# Fitting a minibinder to an AMIN-like domain

A phenylalanine sits between two acidic residues on a loop near the start of our target, an AMIN-like domain-containing protein from a Gemmatimonadota bacterium. The binding site takes in this loop, a short helix and neighboring strands.

Target: MTEVDYGEFDPSEVALSMPWTRNTISRDPDPEDAPARLTDVSTSRSRGYDRVVFSFSPELPGYRFTQTAESGGGCDGTEPLSDAPGHVVVEFTRAVSNEGGSPLVGDRNRSTDFPALADAVQACDQDDTVRWLLGTSGVVDYRILEIMGEPRLVVDLRHP

Starting 64-residue minibinder: MKNKDYGVIYIKIDPKGEFRAPANVSMTKEQLEKIFDILLKHFKDDPEAIEKLKKLKEKYLKLI

The two are predicted to dock like this:
Amino acid sequence: MTEVDYGEFDPSEVALSMPWTRNTISRDPDPEDAPARLTDVSTSRSRGYDRVVFSFSPELPGYRFTQTAESGGGCDGTEPLSDAPGHVVVEFTRAVSNEGGSPLVGDRNRSTDFPALADAVQACDQDDTVRWLLGTSGVVDYRILEIMGEPRLVVDLRHP
Amino acid sequence: MKNKDYGVIYIKIDPKGEFRAPANVSMTKEQLEKIFDILLKHFKDDPEAIEKLKKLKEKYLKLI
């Protein structure tokens, strides 16, 4: 299991040095790439922040992170999907999270008892767009890091 | 680069060490130095990686 030194390096530690923000963060997708597959979403609590990791294959998609009070609904956008007082809405563009209609992520609606993250819900997986709602305990700072070797977006939500 | 994906920091050490800061996020010299401290400590026994990292650090500190 243990091999060369750089094989043990996990770039997610670098996320600790990323600046906190409440502003929109976005990146357009590469138009030449096939849609990226969102294959896993993990949540965890750490000292000072909660972490959400979105895992993709074979590369990262485009994305837009937006801080809002309202959750919004599913693909049709009619009913709120989260009762949290704040939300970081994550929209992945040129992305899919299903294979033949079968979801790739198993736990697509989870309630957490974390200081910043109250819930995490997949709101939509349609038209090469995947949207997730990160329900938060109010307006929170967040930071992100892109990892390309094992493609992931690391998202930290600052504890209030 | 094929698109205008100009994050402040884009580092590829191979192959699991590739990461990038988002394009529209500003970083301070202190934040940048902490990133390189993490990397230099991890690769301390790899002289070729250390050389690449020191050159990248100089490059990025001049850009901010």

All structures and outcomes here are computed, with nothing measured in a lab.

At the start, the binder's second strand forms backbone hydrogen bonds with target E146 and M148, while its first helix lies along the target from Y6 to P19. Each step makes one mutation in the best design so far.

## Step 1: G17V

Would adopting G17V improve predicted binding?

Result: Yes, greatly, and it is carried forward. Glycine on the binder's second strand only grazes target F9, whereas valine packs against it. Valine probably helps by covering the hydrophobic ring, and it also suits a strand.

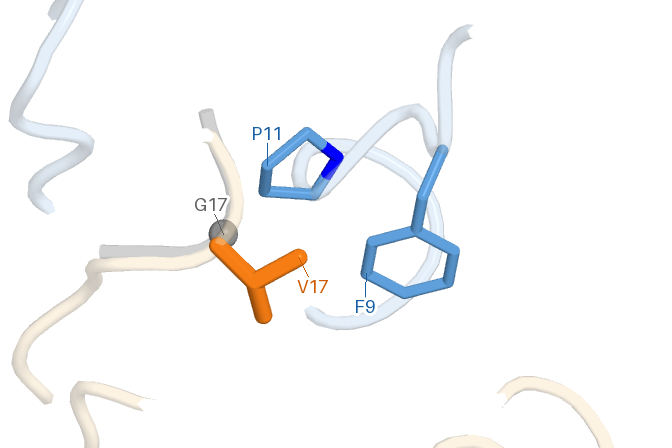
G17V beside target F9 and P11, with the old residue gray, the new one orange and target residues blue. Only one of the repeated predictions is pictured each time, with dashes for its possible hydrogen bonds; the description keeps to bonds found in a majority of the models.

## Step 2: K2R

True or false: K2R and the best design so far are predicted to bind about equally?

Result: True, and K2 stays. This binder loop lysine touches target D30 and forms a salt bridge with target D33. Arginine keeps the charge but finds no lasting partner, suggesting that those contacts add little.

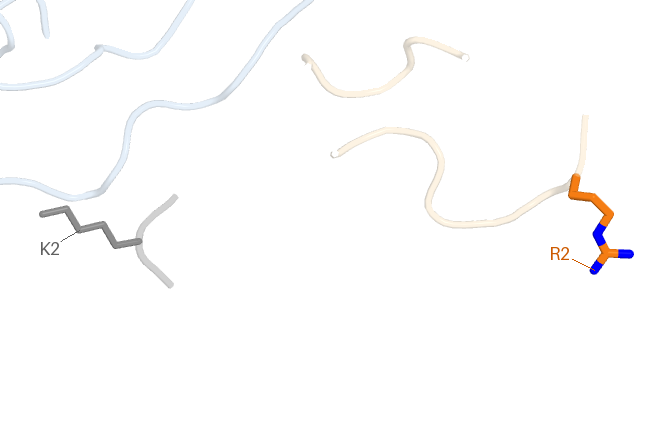
K2R, with the old binder overlaid on the new pose and no target residue near enough to draw.

## Step 3: F19Y

With F19Y, is the binder expected to hold on as well as before?

Result: No, far less well. On the binder's second strand, F19 nestles against target V14, L145 and I147. Tyrosine keeps these contacts and hydrogen-bonds to the backbone of target P11, while packing shifts elsewhere. Fitting a hydroxyl into this greasy patch may cost more than the bond repays.

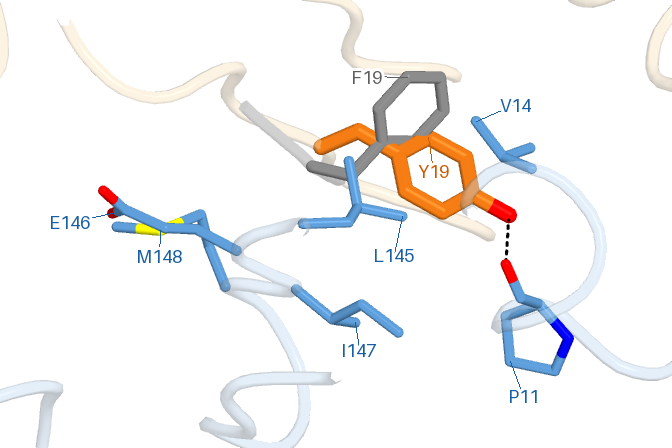
F19Y among target P11, V14, L145 and I147.

## Step 4: H42W

Is H42W a good or bad idea for binding?

Result: Bad, as predicted binding drops. Histidine on the binder's first helix touches target Y6 and F9. Tryptophan touches target E8 and F9 and hydrogen-bonds to E13, but binder I38 loses target F9. The larger ring may disturb its neighbor's fit.

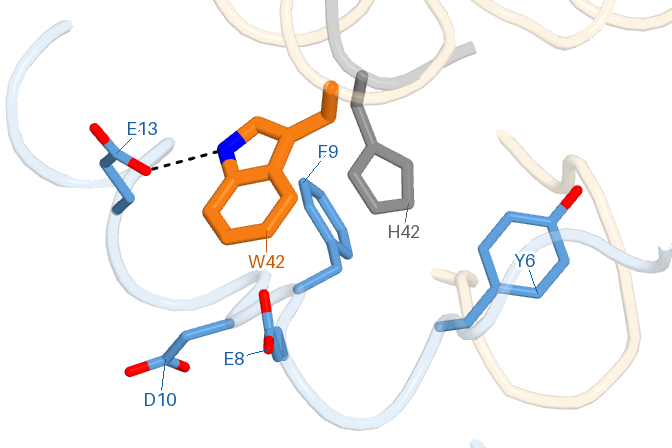
H42W with target Y6, E8, F9 and E13.

## Step 5: F43W

Does F43W build on the best design so far, or undermine it?

Result: It severely undermines predicted binding. Phenylalanine on the binder's first helix rests against target Y6, and tryptophan reaches both Y6 and F9. These contacts do not explain the loss.

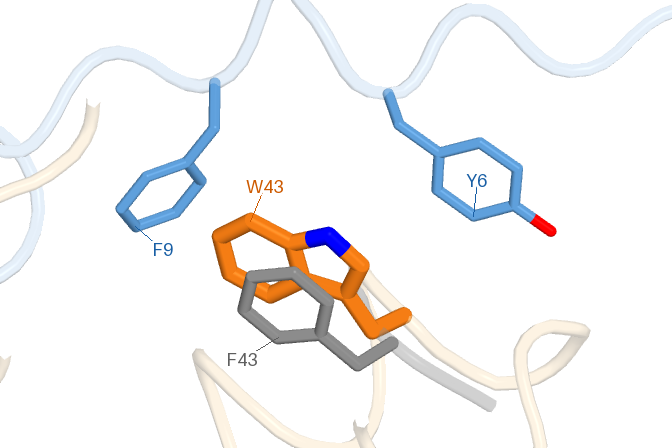
F43W beside target Y6 and F9.

## Step 6: E18I

Would switching to E18I improve predicted binding?

Result: No, it is a large setback. Both residues on the binder's second strand touch target M148 and pair with its backbone. Elsewhere, however, binder Y10, F19 and I35 lose target M148, I147 and M18, respectively. The branched side chain may shift how the binder sits.

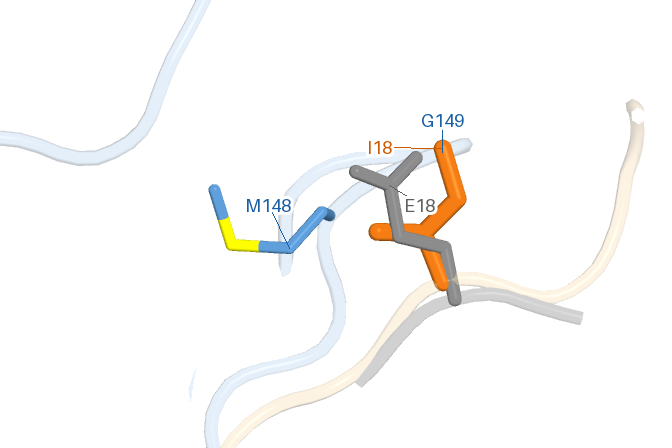
E18I beside target M148 and G149.

## Step 7: A21P

True or false: A21P leaves predicted binding about the same?

Result: False, it is far weaker. Alanine in the loop after the binder's second strand contacts target M18. With proline, the binder cannot be placed reliably. Proline restricts the backbone and removes its amide hydrogen, which this position may not tolerate.

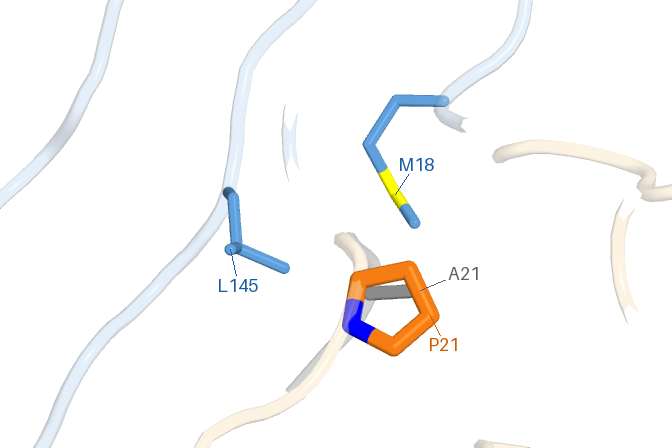
A21P with target M18 and L145.

## Step 8: A23Y

With A23Y, does predicted binding match that of the best design so far?

Result: No, it falls far short. This binder loop alanine brushes target I25 and S26. Tyrosine makes no stable contact, and binder Y10, I35 and I38 each lose some packing, so the ring may be too bulky here.

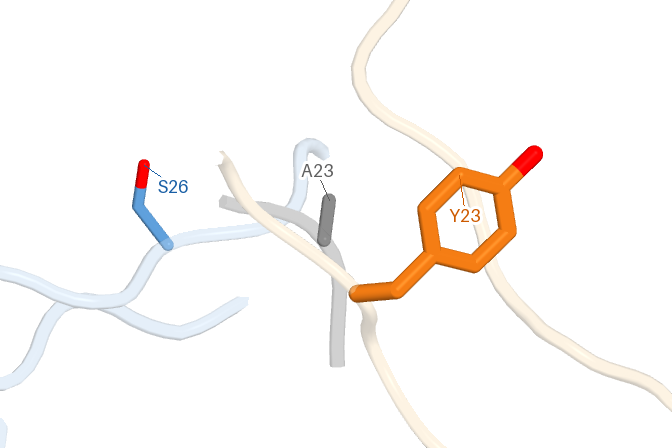
A23Y near target S26.

## Step 9: I38L

Is I38L a good or bad idea for binding?

Result: Good, as predicted affinity rises, and I38L is carried forward. Isoleucine on the binder's first helix contacts target F9 and E13. Leucine also reaches target V14, although binder I35 loses target M18. Branching farther from the backbone probably suits both the helix and this hydrophobic surface.

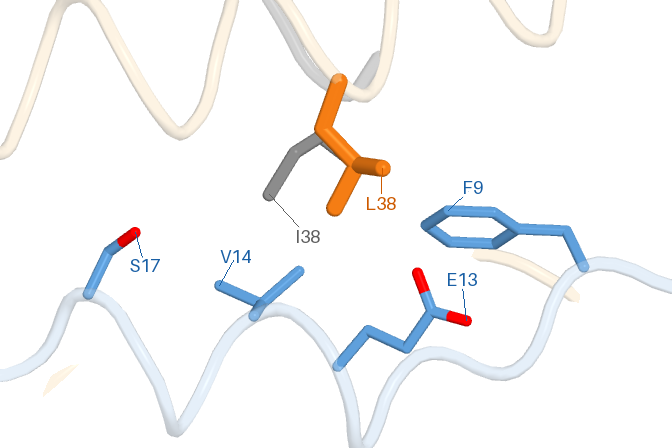
I38L with target F9, E13, V14 and S17.

## Step 10: D45Y

Does D45Y add to predicted binding, or take away from it?

Result: It keeps pace, and D45 stays. Neither residue in this binder loop holds a contact with the target, which may be why such different chemistry matters so little.

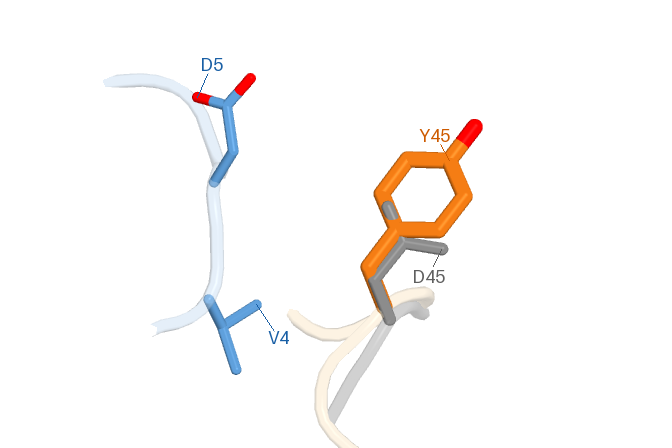
D45Y near target V4 and D5.

## Step 11: R20Y

Would adopting R20Y improve predicted binding?

Result: No, it is a major setback. Arginine on the binder's second strand pairs with the backbone of target E146, forms a salt bridge with its side chain and touches target M148. Tyrosine leaves the binder's placement uncertain. The positive charge seems valuable despite the like charge of target R27 nearby.

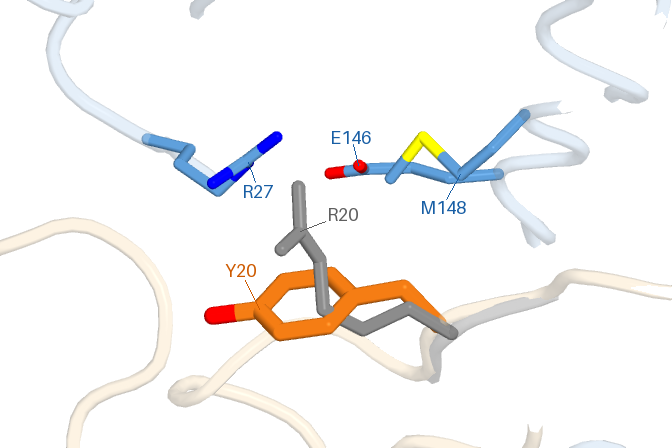
R20Y with target R27, E146 and M148.

## Step 12: P15I

True or false: P15I and the best design so far are expected to bind about equally?

Result: False, the variant is far worse. This binder loop proline only skims target M148 and G149, yet isoleucine yields no dependable model of the complex. Proline may shape the turn into the binder's second strand.

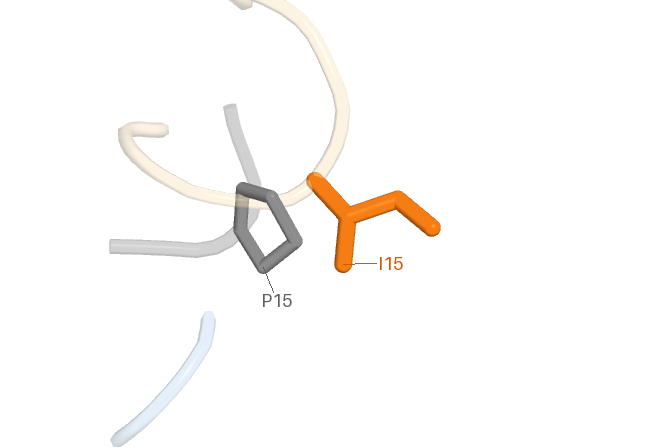
P15I, with no target residue near enough to draw.

## Step 13: A23Y

With L38 now in the binder, how does A23Y compare with the best design so far?

Result: Predicted binding is again far weaker. Alanine's light touch on target I25 gives way to no lasting contact. Binder V8 gains target R27, but binder Y10, F19 and P22 lose target M148, I147 and I25, respectively. Tyrosine seems to unsettle both backgrounds.

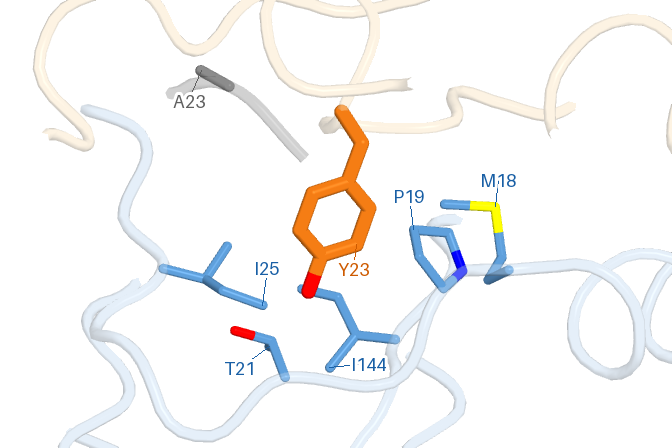
A23Y with target M18, P19, I25 and I144, the old binder overlaid on the new pose.

## Step 14: E18H

Is E18H a good or bad idea for binding?

Result: Bad, as predicted affinity falls. Histidine preserves the strand's backbone pairing and packing with target M148, and binder R20 gains contact with target R27. The contacts leave the drop unexplained, but glutamate has now outperformed two quite different replacements.

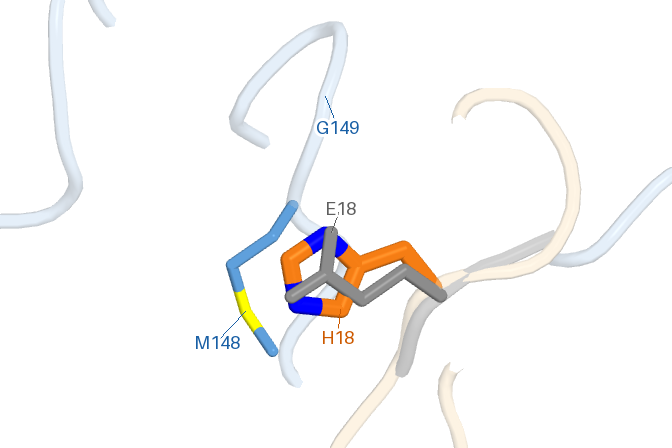
E18H beside target M148 and G149.

## Step 15: L38N

Does L38N build on the best design so far, or undermine it?

Result: It sharply undermines predicted binding. Leucine on the binder's helix lies against target F9, E13 and V14, and asparagine holds none of them, though binder R20 gains target R27. A polar amide is probably a poor cover for this patch.

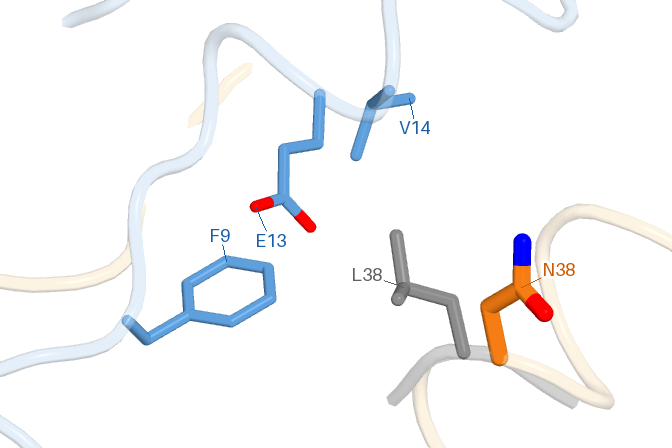
L38N with target F9, E13 and V14.

## Step 16: F43L

Would switching to F43L improve predicted binding?

Result: No, it is a setback. In this background, F43 on the binder's helix has no persistent target contact, while leucine touches target Y6, so contacts do not explain the result. Since tryptophan also loses, phenylalanine may best fit the binder's own fold.

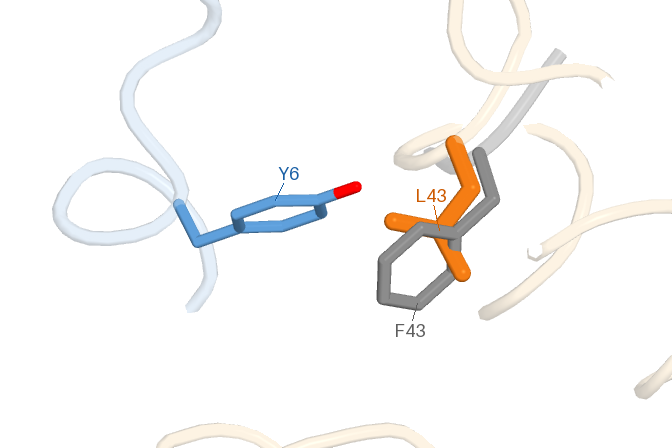
F43L beside target Y6.

## Step 17: A23P

True or false: A23P leaves predicted binding about the same?

Result: False, it is stronger, and A23P is kept. Alanine just brushes target I25, whereas proline rests against target R27. Binder R20 also packs against that arginine, and binder A21 gains a backbone hydrogen bond to it while losing target M18. Unlike bulky tyrosine, compact proline may hold the loop in a shape that fits.

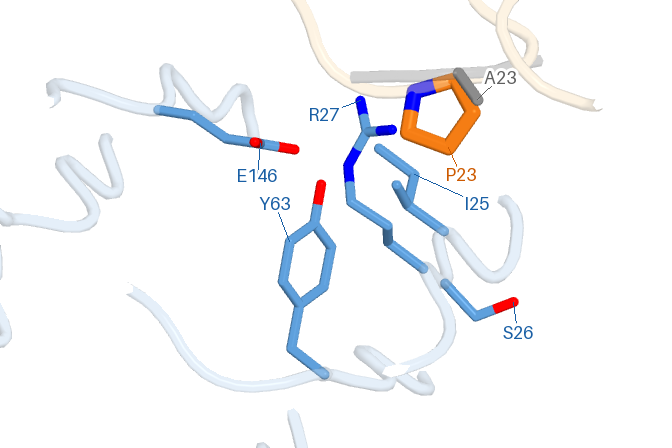
A23P with target I25, S26, R27, Y63 and E146.

## The resulting design

The best design overall combines G17V, I38L and A23P, and is predicted to bind far better than the start.

Final sequence: MKNKDYGVIYIKIDPKVEFRAPPNVSMTKEQLEKIFDLLLKHFKDDPEAIEKLKKLKEKYLKLI

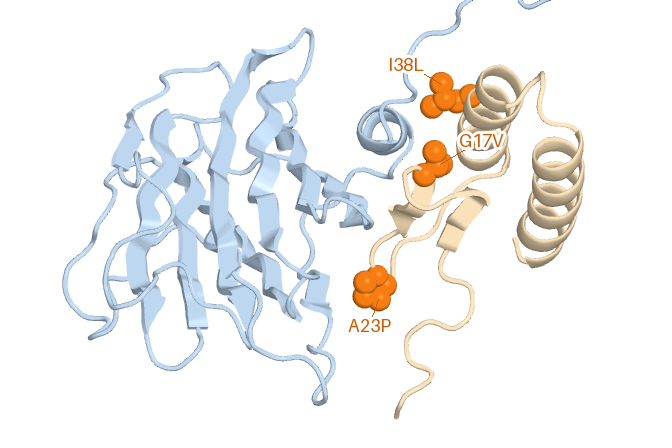
The final complex, with the target pale blue, the binder pale orange and the changed side chains as orange spheres.

## What this target wants from a binder

The predictions favor a strand that pairs with the backbone of target E146 and M148. Along it, binder V17 covers target F9, binder F19 sets a nonpolar ring against target V14, L145 and I147, and binder R20 offers a positive charge to target E146. Glutamate is preferred at binder position 18, for unclear reasons.

On the binder's helix, they favor leucine at 38, which joins L39 and H42 around target F9, and phenylalanine at 43. In the binder's loops, they favor proline at 15, alanine at 21 and proline at 23, the last beside target R27.

They argue against tyrosine at binder positions 19, 20 and 23, tryptophan at 42 and 43, asparagine at 38 and proline at 21. An extra contact alone is a poor guide, since several mutations gain one while predicted binding falls.